An antibody Fv against a dinitrogenase iron-molybdenum cofactor biosynthesis domain

The surface covered by this binder was made of helices, parts of strands and the loops between them, with charged side chains lying beside small nonpolar patches. It belonged to a dinitrogenase iron-molybdenum cofactor biosynthesis domain-containing protein from Chloroflexota, and the binder was an antibody Fv with two chains, VH and VL.

Target sequence: MATLKIAVATADGERLTAHFGETPWYEVFTIEDGKIVARERRAKPYHDDHDHEPGAHAGEHRHGGGGRNFFEPIQDCQILIAGGMGERAYEWAKSLGLEVYLTKGKVEEVVQAYLDGTLQHDPRRVHRSHH

Starting design: VH: EVQLVESGGGLIQPGGSLRLSCVVSGFNIDLSKMSWIRQAPGKGLEWVSVILLVGRALYADSVKGRFTISRDSSQNTLYLQMNSLRAEDTAVYYCARSLPINDAWGQGTLVTVSS VL: DIQMTQSPSPLSASVGDRVTITCQASQDIYKHLNWYQQKPGKAPKLLIHDAKRLQAGVPSRFSGSGSGTDFTFTISSLQPEDIATYYCQQDLLNPLTFGGGTKVEIK

The two are predicted to dock like this:
């Protein structure tokens, strides 16, 4: 059977945080047969909101070369859960084939809600021009 | 190359059963949401069912309790078991990899339910 | 259930015309709106997702816009190969629902 991996963006490993671009960690859950079989922390690229201004210095992506690849550490994951996300990052994640859920709460509770099929995506947590 | 090939359609009497198959190549069926979508002759598209990555299935109210979506990981194949068929189930049935970006559809298989 | 209403249906236009199709949702679906093209005798093909995002390989004459309940699909200059039926579809809530379709014909 295929192994699924769920990435959860979090600052503390306990609760979802509102600003994906500023969140320094993923908690990655490995799922086999609908059950959590492993959990690991991975470093995530991040920035403050001023690093991403459009125009003149927008290309000053402080966490590497010409831009941040927020999703490089989770290329093996199928699902991304976060507390909130800018529209560009959200569309980028979806373009990479990630199933994205934006919500609030505790990391373990949202992962279990996904496994139970009850996790709901909150489209209000996609932020235009905000971080 | 991504391909989806449906089969198993045909003519059946009301109350009968059919099982549709969708053989997939070019991706692992367990790593995508997979859907059945149908189109009655001369009509629009109607979502029928989806199987989520964790294996949970969801159904349109019109087929709930009569249809069962499933997948076989070893055969990379999606199924739709259709029981208690009704005339209004007559349609071309498509399997599809559900959104996001790499949406792909099979060619469809015709199911005709008539006495 | 979220009802999706398309207009016009059908639509006749000349080669080179700007074609506009609208789709209205019965409730706020944010940007969870997709557009499909179905040519006669073929399976549907996804053109646009998230209201405005073109799939890879889709010609730039196709575009989408809108959010909330009102959405627009545009072909900037109709080509003969664009004869098809176009469907909108919401993917916010199950059951996933499609508009009734707009058949585009060359007059």
């Amino acid at each position: 059977m295929a192994t699924l991996k769920i990435a959860v963006a979090t600052a503390d490993g306990e609760r979802l945080t509102a600003h994906f671009g500023e969140t320094p960690w993923y908690e990655v859950f490995t799922i086999e047969d609908g059950k959590i079989v492993a959990r690991e922390r991975r470093a995530k690229p991040y920035h403050d909101d001023h690093d991403h201004e459009p125009g003149a210095h927008a290309g000053e992506h402080r966490h590497g070369g010409g831009g941040r690849n927020f999703f490089e550490p989770i290329q093996d994951c199928q699902i991304l859960i976060a507390g909130g996300m800018g529209e560009r990052a959200y569309e980028w994640a979806k373009s990479l084939g990630l199933e994205v859920y934006l919500t609030k709460g505790k990391v373990e509770e949202v992962v279990q809600a996904y496994l139970d099929g009850t996790l709901q995506h909150d489209p209000r947590r996609v932020h235009r021009s905000h971080h | 190359e991504v391909q989806l090939v449906e089969s198993g359609g045909g003519l059946i009497q009301p109350g009968g059963s059919l099982r549709l198959s969708c053989v997939v190549s070019g991706f692992n069926i367990d790593l995508s949401k997979m859907s059945w979508i149908r189109q009655a002759p001369g009509k629009g598209l109607e979502w029928v069912s989806v199987i989520l990555l964790v294996g949970r299935a969801l159904y349109a109210d019109s087929v709930k309790g009569r249809f069962t979506i499933s997948r076989d990981s070893s055969q990379n194949t999606l199924y739709l078991q259709m029981n208690s068929l009704r005339a209004e189930d007559t349609a071309v049935y498509y399997c599809a990899r559900s959104l996001p970006i790499n949406d792909a559809w099979g060619q469809g298989t015709l199911v005709t339910v008539s006495s | 259930d979220i009802q999706m209403t398309q207009s016009p249906s059908p639509l006749s236009a000349s080669v080179g015309d700007r074609v506009t199709i609208t789709c209205q949702a019965s409730q706020d679906i944010y940007k969870h709106l997709n557009w499909y093209q179905q040519k006669p005798g073929k399976a549907p093909k996804l053109l646009i997702h998230d209201a405005k995002r073109l799939q890879a390989g889709v010609p730039s004459r196709f575009s989408g816009s809108g959010s909330g309940t009102d959405f627009t699909f545009t072909i900037s200059s109709l080509q003969p190969e664009d004869i098809a039926t176009y469907y909108c579809q919401q993917d916010l809530l199950n059951p996933l629902t499609f508009g009734g379709g707009t058949k585009v014909e060359i007059k």

All structures and effects described here were predicted by a model, and none was tested in the laboratory. Residues were numbered sequentially along each chain, not by an antibody numbering scheme. Each trial applied one or more swaps to the best design so far, called the reference, and was judged against it.

Trial 1 made the swap VH Lys33Asn in CDR-H1, where the lysine lay against target Glu99. The variant ranked far lower than the starting design, which remained the reference. No reliable binding arrangement emerged. Asparagine is shorter and uncharged, so it probably could not replace a long, positive side chain reaching toward an acid.

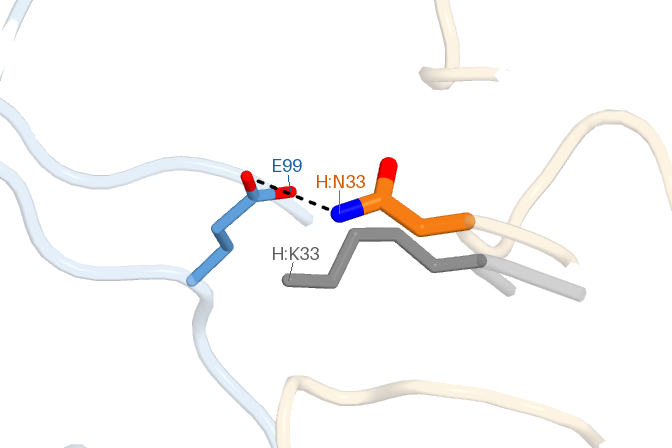
VH Lys33Asn is shown beside target Glu99, with the old side chain in gray, the new one in orange and the target in blue. In every panel, a dashed line is a polar contact in that particular model; the text goes by what most predictions agree on, which may be fewer bonds.

Trial 2 introduced VH Arg56Ile in CDR-H2. The arginine rested on target Asp116 and hydrogen-bonded to its backbone. The predicted effect was positive, and the variant became the reference. Isoleucine only grazed target Leu115, Asp116 and Gly117, so the contacts did not readily explain the gain. A less flexible side chain may have been easier to accommodate there.

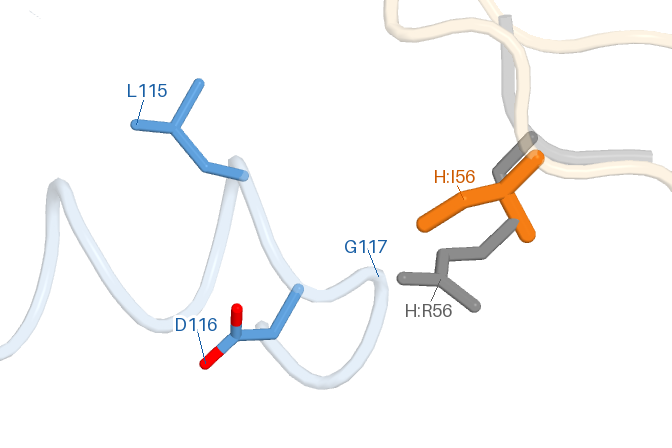
VH Arg56Ile is shown with target Leu115, Asp116 and Gly117.

Trial 3 tested VH Leu53Pro, also in CDR-H2, where the leucine touched target Leu4, Gln78 and Ile79. The ranking was essentially unchanged, and the swap was not kept. Proline retained only the contact with target Leu4, which VH Leu31 now reached as well, while VH Asp30 lost a hydrogen bond to the backbone of target Ala2. The new packing, and perhaps a stiffer loop, may have balanced the losses.

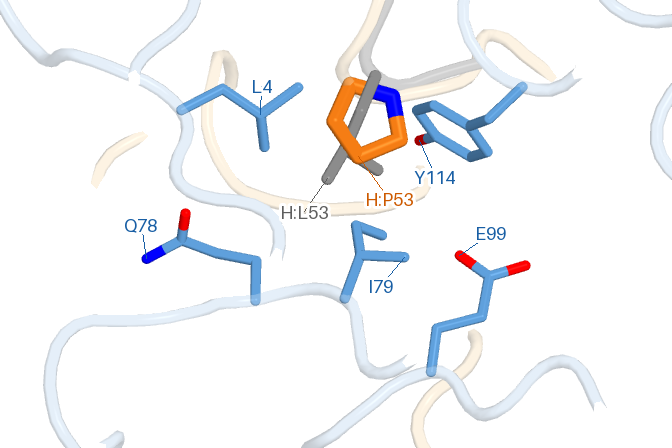
VH Leu53Pro is shown with target Leu4, Gln78, Ile79, Glu99 and Tyr114.

Trial 4 made VL Asp50Ser in CDR-L2, replacing an aspartate that formed a salt bridge with target Lys94. The swap was predicted to boost binding and was carried forward. Serine settled against target Glu91, VL Lys31 added packing against target Glu87, and VL His32 gained hydrogen bonds to target Tyr90 and His121. A negative charge so near target Glu91 may have cost more than its salt bridge earned, and removing it seemed to let the neighboring loop fit better.

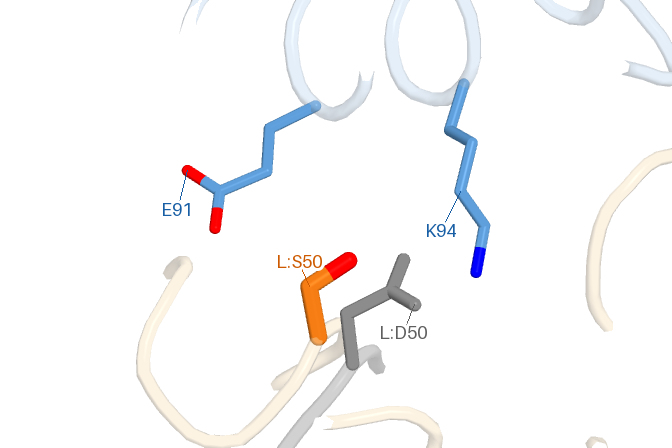
VL Asp50Ser is shown with target Glu91 and Lys94.

Trial 5 turned to CDR-L3 with VL Leu92Gln. The leucine sat against target Pro123. The predicted effect was strongly negative, and the leucine stayed. The variant could not be placed on the target with confidence, plausibly because a polar amide is a poor partner for the nonpolar ring of a proline.

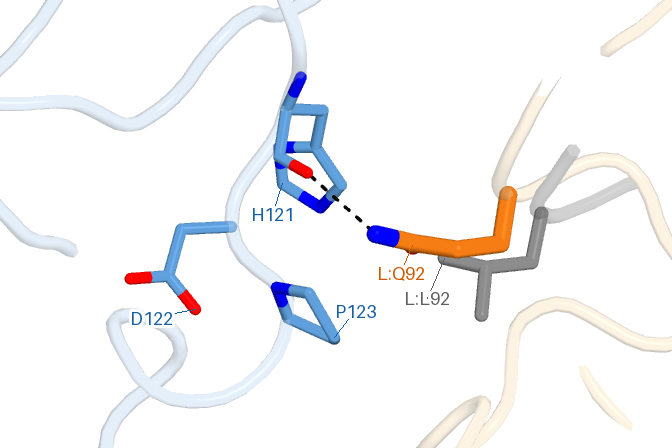
VL Leu92Gln is shown with target His121, Asp122 and Pro123.

Trial 6 introduced VL Lys31Pro in CDR-L1, where the lysine lay along target Glu87 and formed a salt bridge with it. This swap was predicted to diminish binding and was dropped. Proline touched target Tyr90 and Val126 instead. VL Tyr30 left target Pro123 and Arg124 to meet target Arg128 and hydrogen-bond to target Glu87, and VH Leu99 gained packing against target Gly97. These new contacts apparently did not repay the loss of the charge pair and the tyrosine's original seat.

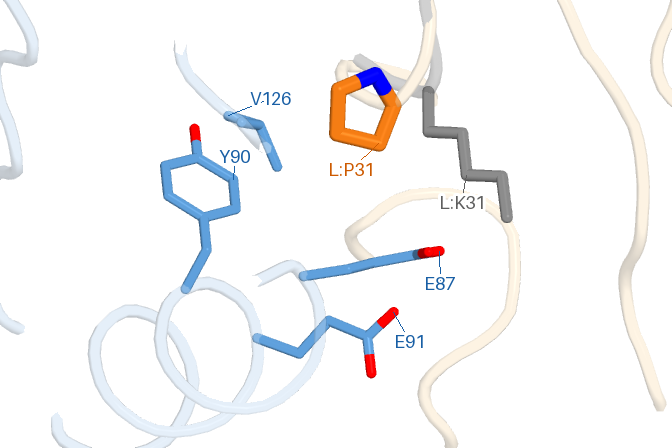
VL Lys31Pro is shown with target Glu87, Tyr90, Glu91 and Val126.

Trial 7 tested VL Leu92Thr, again replacing the leucine that covered target Pro123. The variant ranked far below the reference and was discarded. It had no dependable bound structure. Threonine is both shorter and more polar than leucine, and together with the glutamine result this suggested a need for nonpolar surface here.

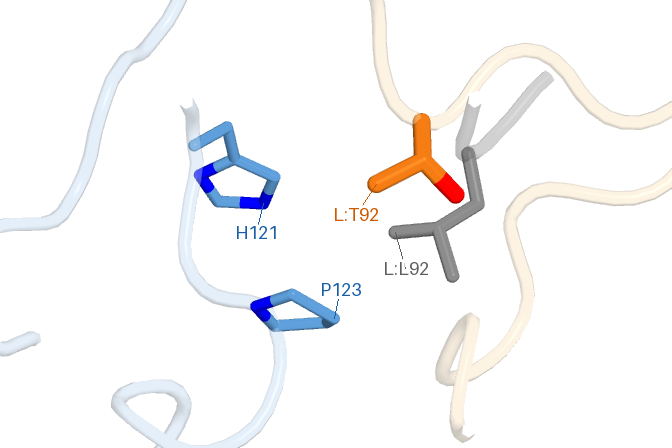
VL Leu92Thr is shown with target His121 and Pro123.

Trial 8 combined VH Lys33Asp with VH Leu99Val in CDR-H3. In the reference, the lysine now made a salt bridge with target Glu99 as well as touching it, while the leucine only brushed target Gly97. The pair was predicted to destabilize the complex greatly and was not kept. No trustworthy contacts could be assigned. An aspartate facing a glutamate would be expected to repel it, although the effects of the two swaps could not be separated.

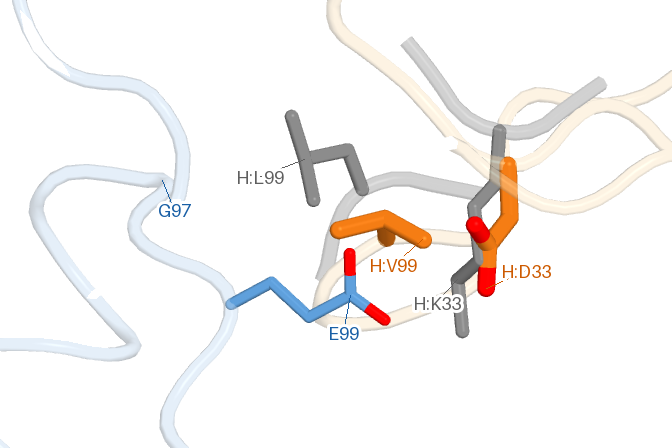
VH Lys33Asp and VH Leu99Val are laid onto the earlier design's pose, with target Gly97 and Glu99.

Trial 9 paired VH Lys33Tyr with VL Arg53Asn in CDR-L2. Each old residue lay against an acid and formed a salt bridge with it, the lysine with target Glu99 and the arginine with target Glu91. The predicted effect was sharply negative, so the reference stood. The binding arrangement became uncertain. Removing positive partners from both acids was a likely cause, but neither swap was tested alone.

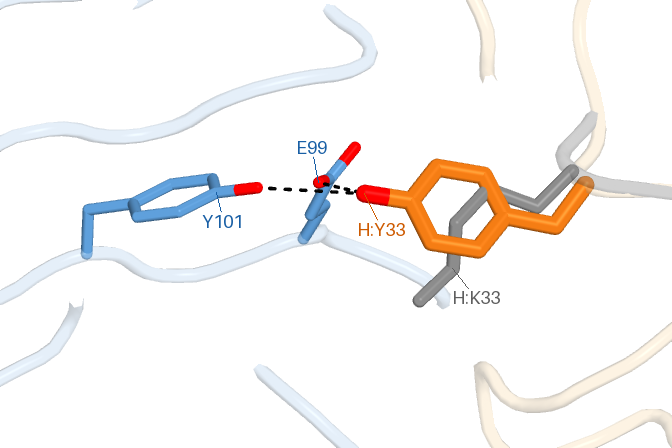
VH Lys33Tyr is shown with target Glu99 and Tyr101.

Trial 10 joined VH Leu99Met to VL Leu92Val. The VH leucine lightly touched target Gly97, and the VL leucine rested on target Pro123. The variant ranked lower and was set aside. The binder shifted, leaving methionine without a consistent contact and valine against target His121 and Pro123. VL Asp28 reached target Arg124 and formed a salt bridge with target Arg128, and VL Tyr30 hydrogen-bonded to target Glu87, but VH Asp30 and VH Leu31 lost hold of target Ala2. The gains on the VL side seemed to come at the expense of VH, and either swap could have been responsible.

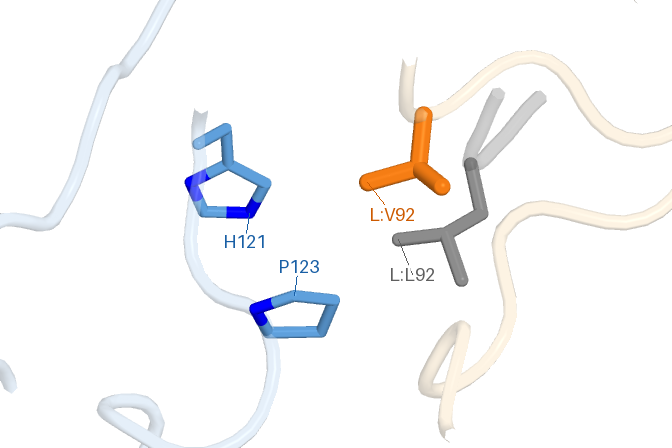
VL Leu92Val is shown with target His121 and Pro123.

Trial 11 made VL Tyr30Phe in CDR-L1, removing the hydroxyl from a ring that lay on target Pro123 and Arg124. The predicted effect was neutral, and the tyrosine was retained. Phenylalanine kept the same contacts, and VL His49 gained one with target Lys94. The ring therefore appeared to matter more than its hydroxyl.

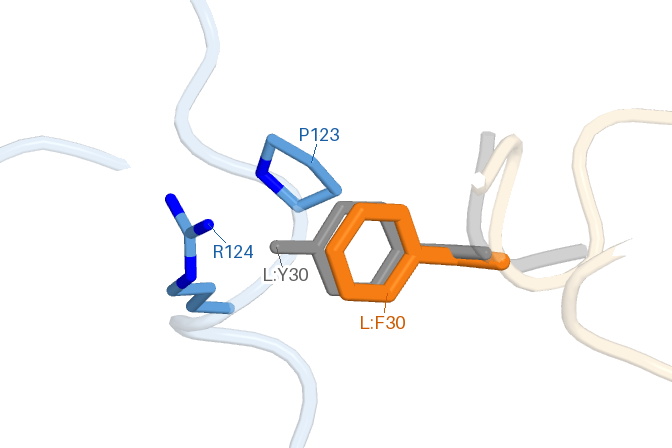
VL Tyr30Phe is shown with target Pro123 and Arg124.

Trial 12 combined VH Lys33Ala with VL His32Ser in CDR-L1. The lysine paired with target Glu99, while the histidine hydrogen-bonded to target Tyr90 and His121 and nestled against target His121 and Pro123. Together the swaps were predicted to diminish binding severely, and both were dropped. The model gave no convincing complex. Both replacements were probably too short to reach the old partners, though their shares of the loss remained unknown.

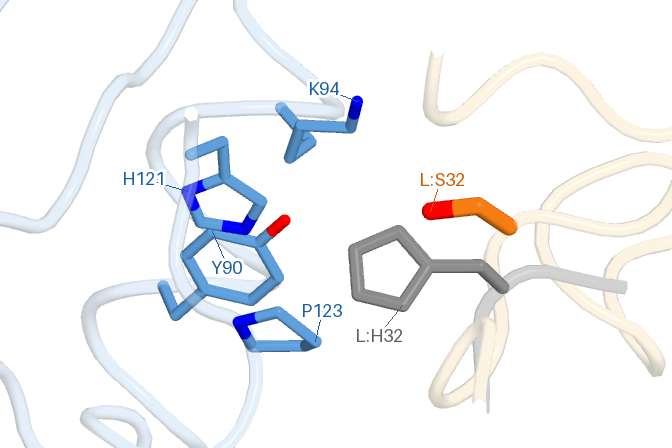
VL His32Ser is shown with target Tyr90, Lys94, His121 and Pro123.

Trial 13 introduced VL Asp91Tyr in CDR-L3, where the aspartate formed a salt bridge with target Lys94. The variant ranked much lower, leaving the reference in place. Its position on the target could not be established. Tyrosine removed the negative charge and added a bulky ring, and either change could have disturbed the site.

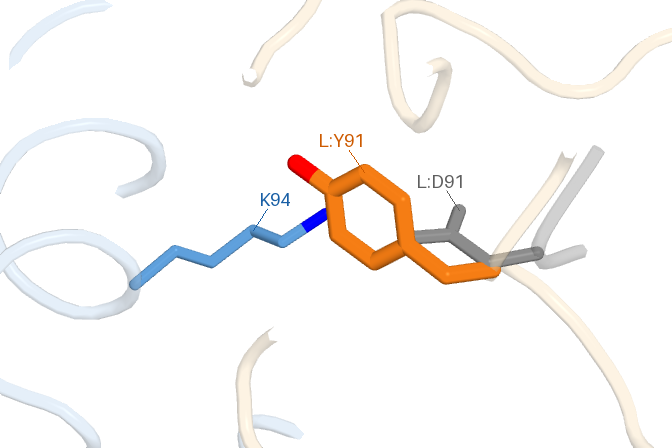
VL Asp91Tyr is laid onto the earlier design's pose, with target Lys94.

Trial 14 paired VL Tyr30Gln with the framework swap VL His49Tyr. The old tyrosine covered target Pro123 and Arg124, and the histidine hydrogen-bonded to target Ser95. A large destabilization of the complex was predicted, and neither swap was kept. No bound arrangement was reliable enough to interpret. Loss of the ring at VL position 30 would fit the earlier tolerance of phenylalanine, but crowding or a broken hydrogen bond at VL position 49 was also possible.

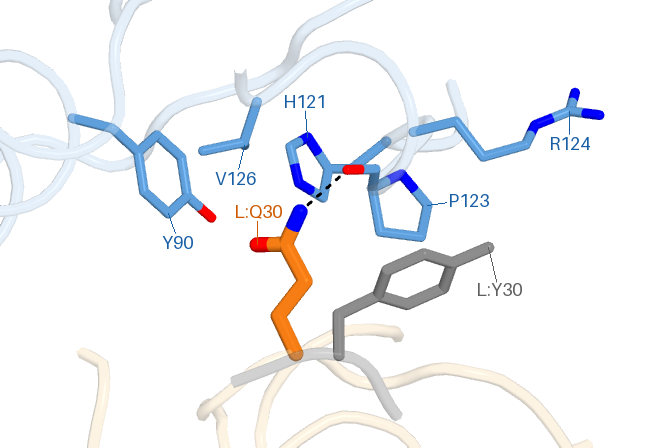
VL Tyr30Gln is shown with target Tyr90, His121, Pro123, Arg124 and Val126.

Trial 15 combined VH Leu53Pro with VH Leu99Gly. The first leucine touched target Leu4, Gln78 and Ile79, and the second skimmed target Gly97. The pair was predicted to stabilize the complex, and the variant became the reference. As in trial 3, proline and VH Leu31 met target Leu4, and VH Asp30 lost its hydrogen bond to target Ala2. Glycine still only grazed target Gly97, but neighboring VH Pro100 gained contact with target Glu99. Removing a side chain may have let CDR-H3 settle closer. Since the proline alone had been neutral in an earlier reference, the gain plausibly involved the glycine, by itself or in combination, though it was never tested singly.

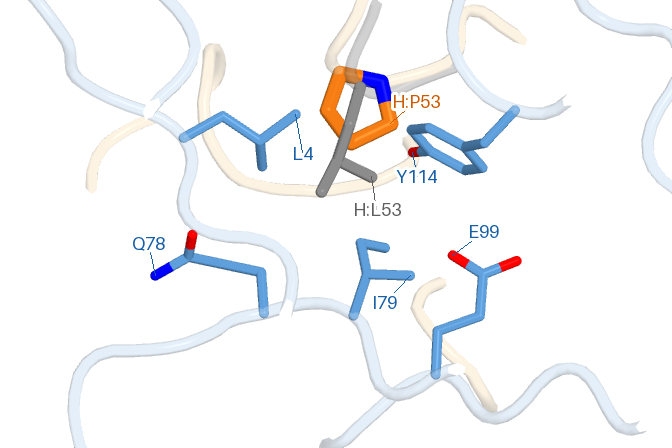
VH Leu53Pro is shown with target Leu4, Gln78, Ile79, Glu99 and Tyr114.

Trial 16 tested VL Asp91Asn, replacing the salt-bridge partner of target Lys94. The predicted effect was strongly negative, and the aspartate stayed. The variant yielded no dependable placement on the target. Asparagine is nearly the same size as aspartate, so lost charge was the simplest explanation for both this result and that with tyrosine.

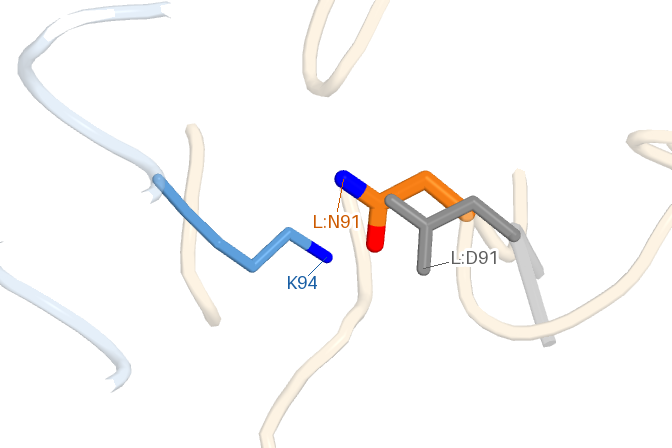
VL Asp91Asn is shown with target Lys94.

The best design overall was the one from trial 15, which ranked far higher than the start and had a confidently predicted interface. It carried VH Leu53Pro, VH Arg56Ile, VH Leu99Gly and VL Asp50Ser.

Final design: VH: EVQLVESGGGLIQPGGSLRLSCVVSGFNIDLSKMSWIRQAPGKGLEWVSVILPVGIALYADSVKGRFTISRDSSQNTLYLQMNSLRAEDTAVYYCARSGPINDAWGQGTLVTVSS VL: DIQMTQSPSPLSASVGDRVTITCQASQDIYKHLNWYQQKPGKAPKLLIHSAKRLQAGVPSRFSGSGSGTDFTFTISSLQPEDIATYYCQQDLLNPLTFGGGTKVEIK

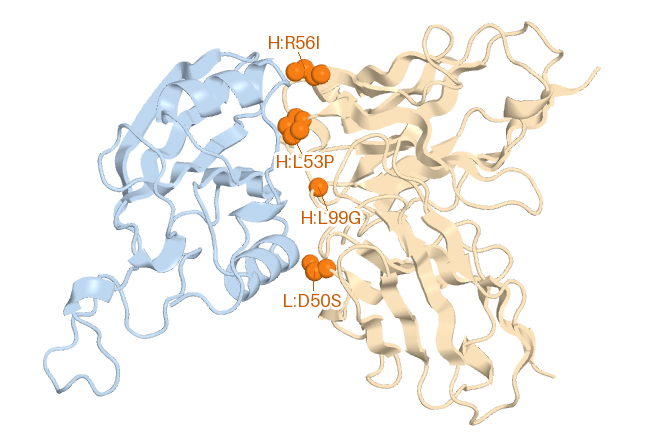
The whole final complex is shown with the target in pale blue, the binder in pale orange and the side chains that differ from the start as orange spheres.

Against this target, the predictions favored a binder with well-placed opposite charges. The clearest cases were VH Lys33 facing target Glu99 and VL Asp91 facing target Lys94, since every variant that changed either ranked far lower. VL Lys31 and VL Arg53 answered target Glu87 and Glu91, with less direct evidence, because the first was replaced only by proline and the second only alongside another swap. Not every charge pair was worth keeping, as a small neutral serine was preferred to aspartate at VL position 50.

Around target Pro123, the predictions favored a nonpolar leucine at VL position 92 and an aromatic ring at VL position 30, with VL His32 supplying hydrogen bonds to target Tyr90 and His121. On the VH side, they favored nonpolar packing, with VH Leu31 and VH Pro53 on target Leu4, VH Val54 on target Tyr114, and VH Pro100 against target Lys94 and Gly97 to Glu99. Isoleucine was preferred to arginine at VH position 56, and glycine suited VH position 99 when paired with VH Pro53. The changes to avoid were neutralizing or reversing the key charges, putting polar side chains at VL position 92, and placing proline at VL position 31.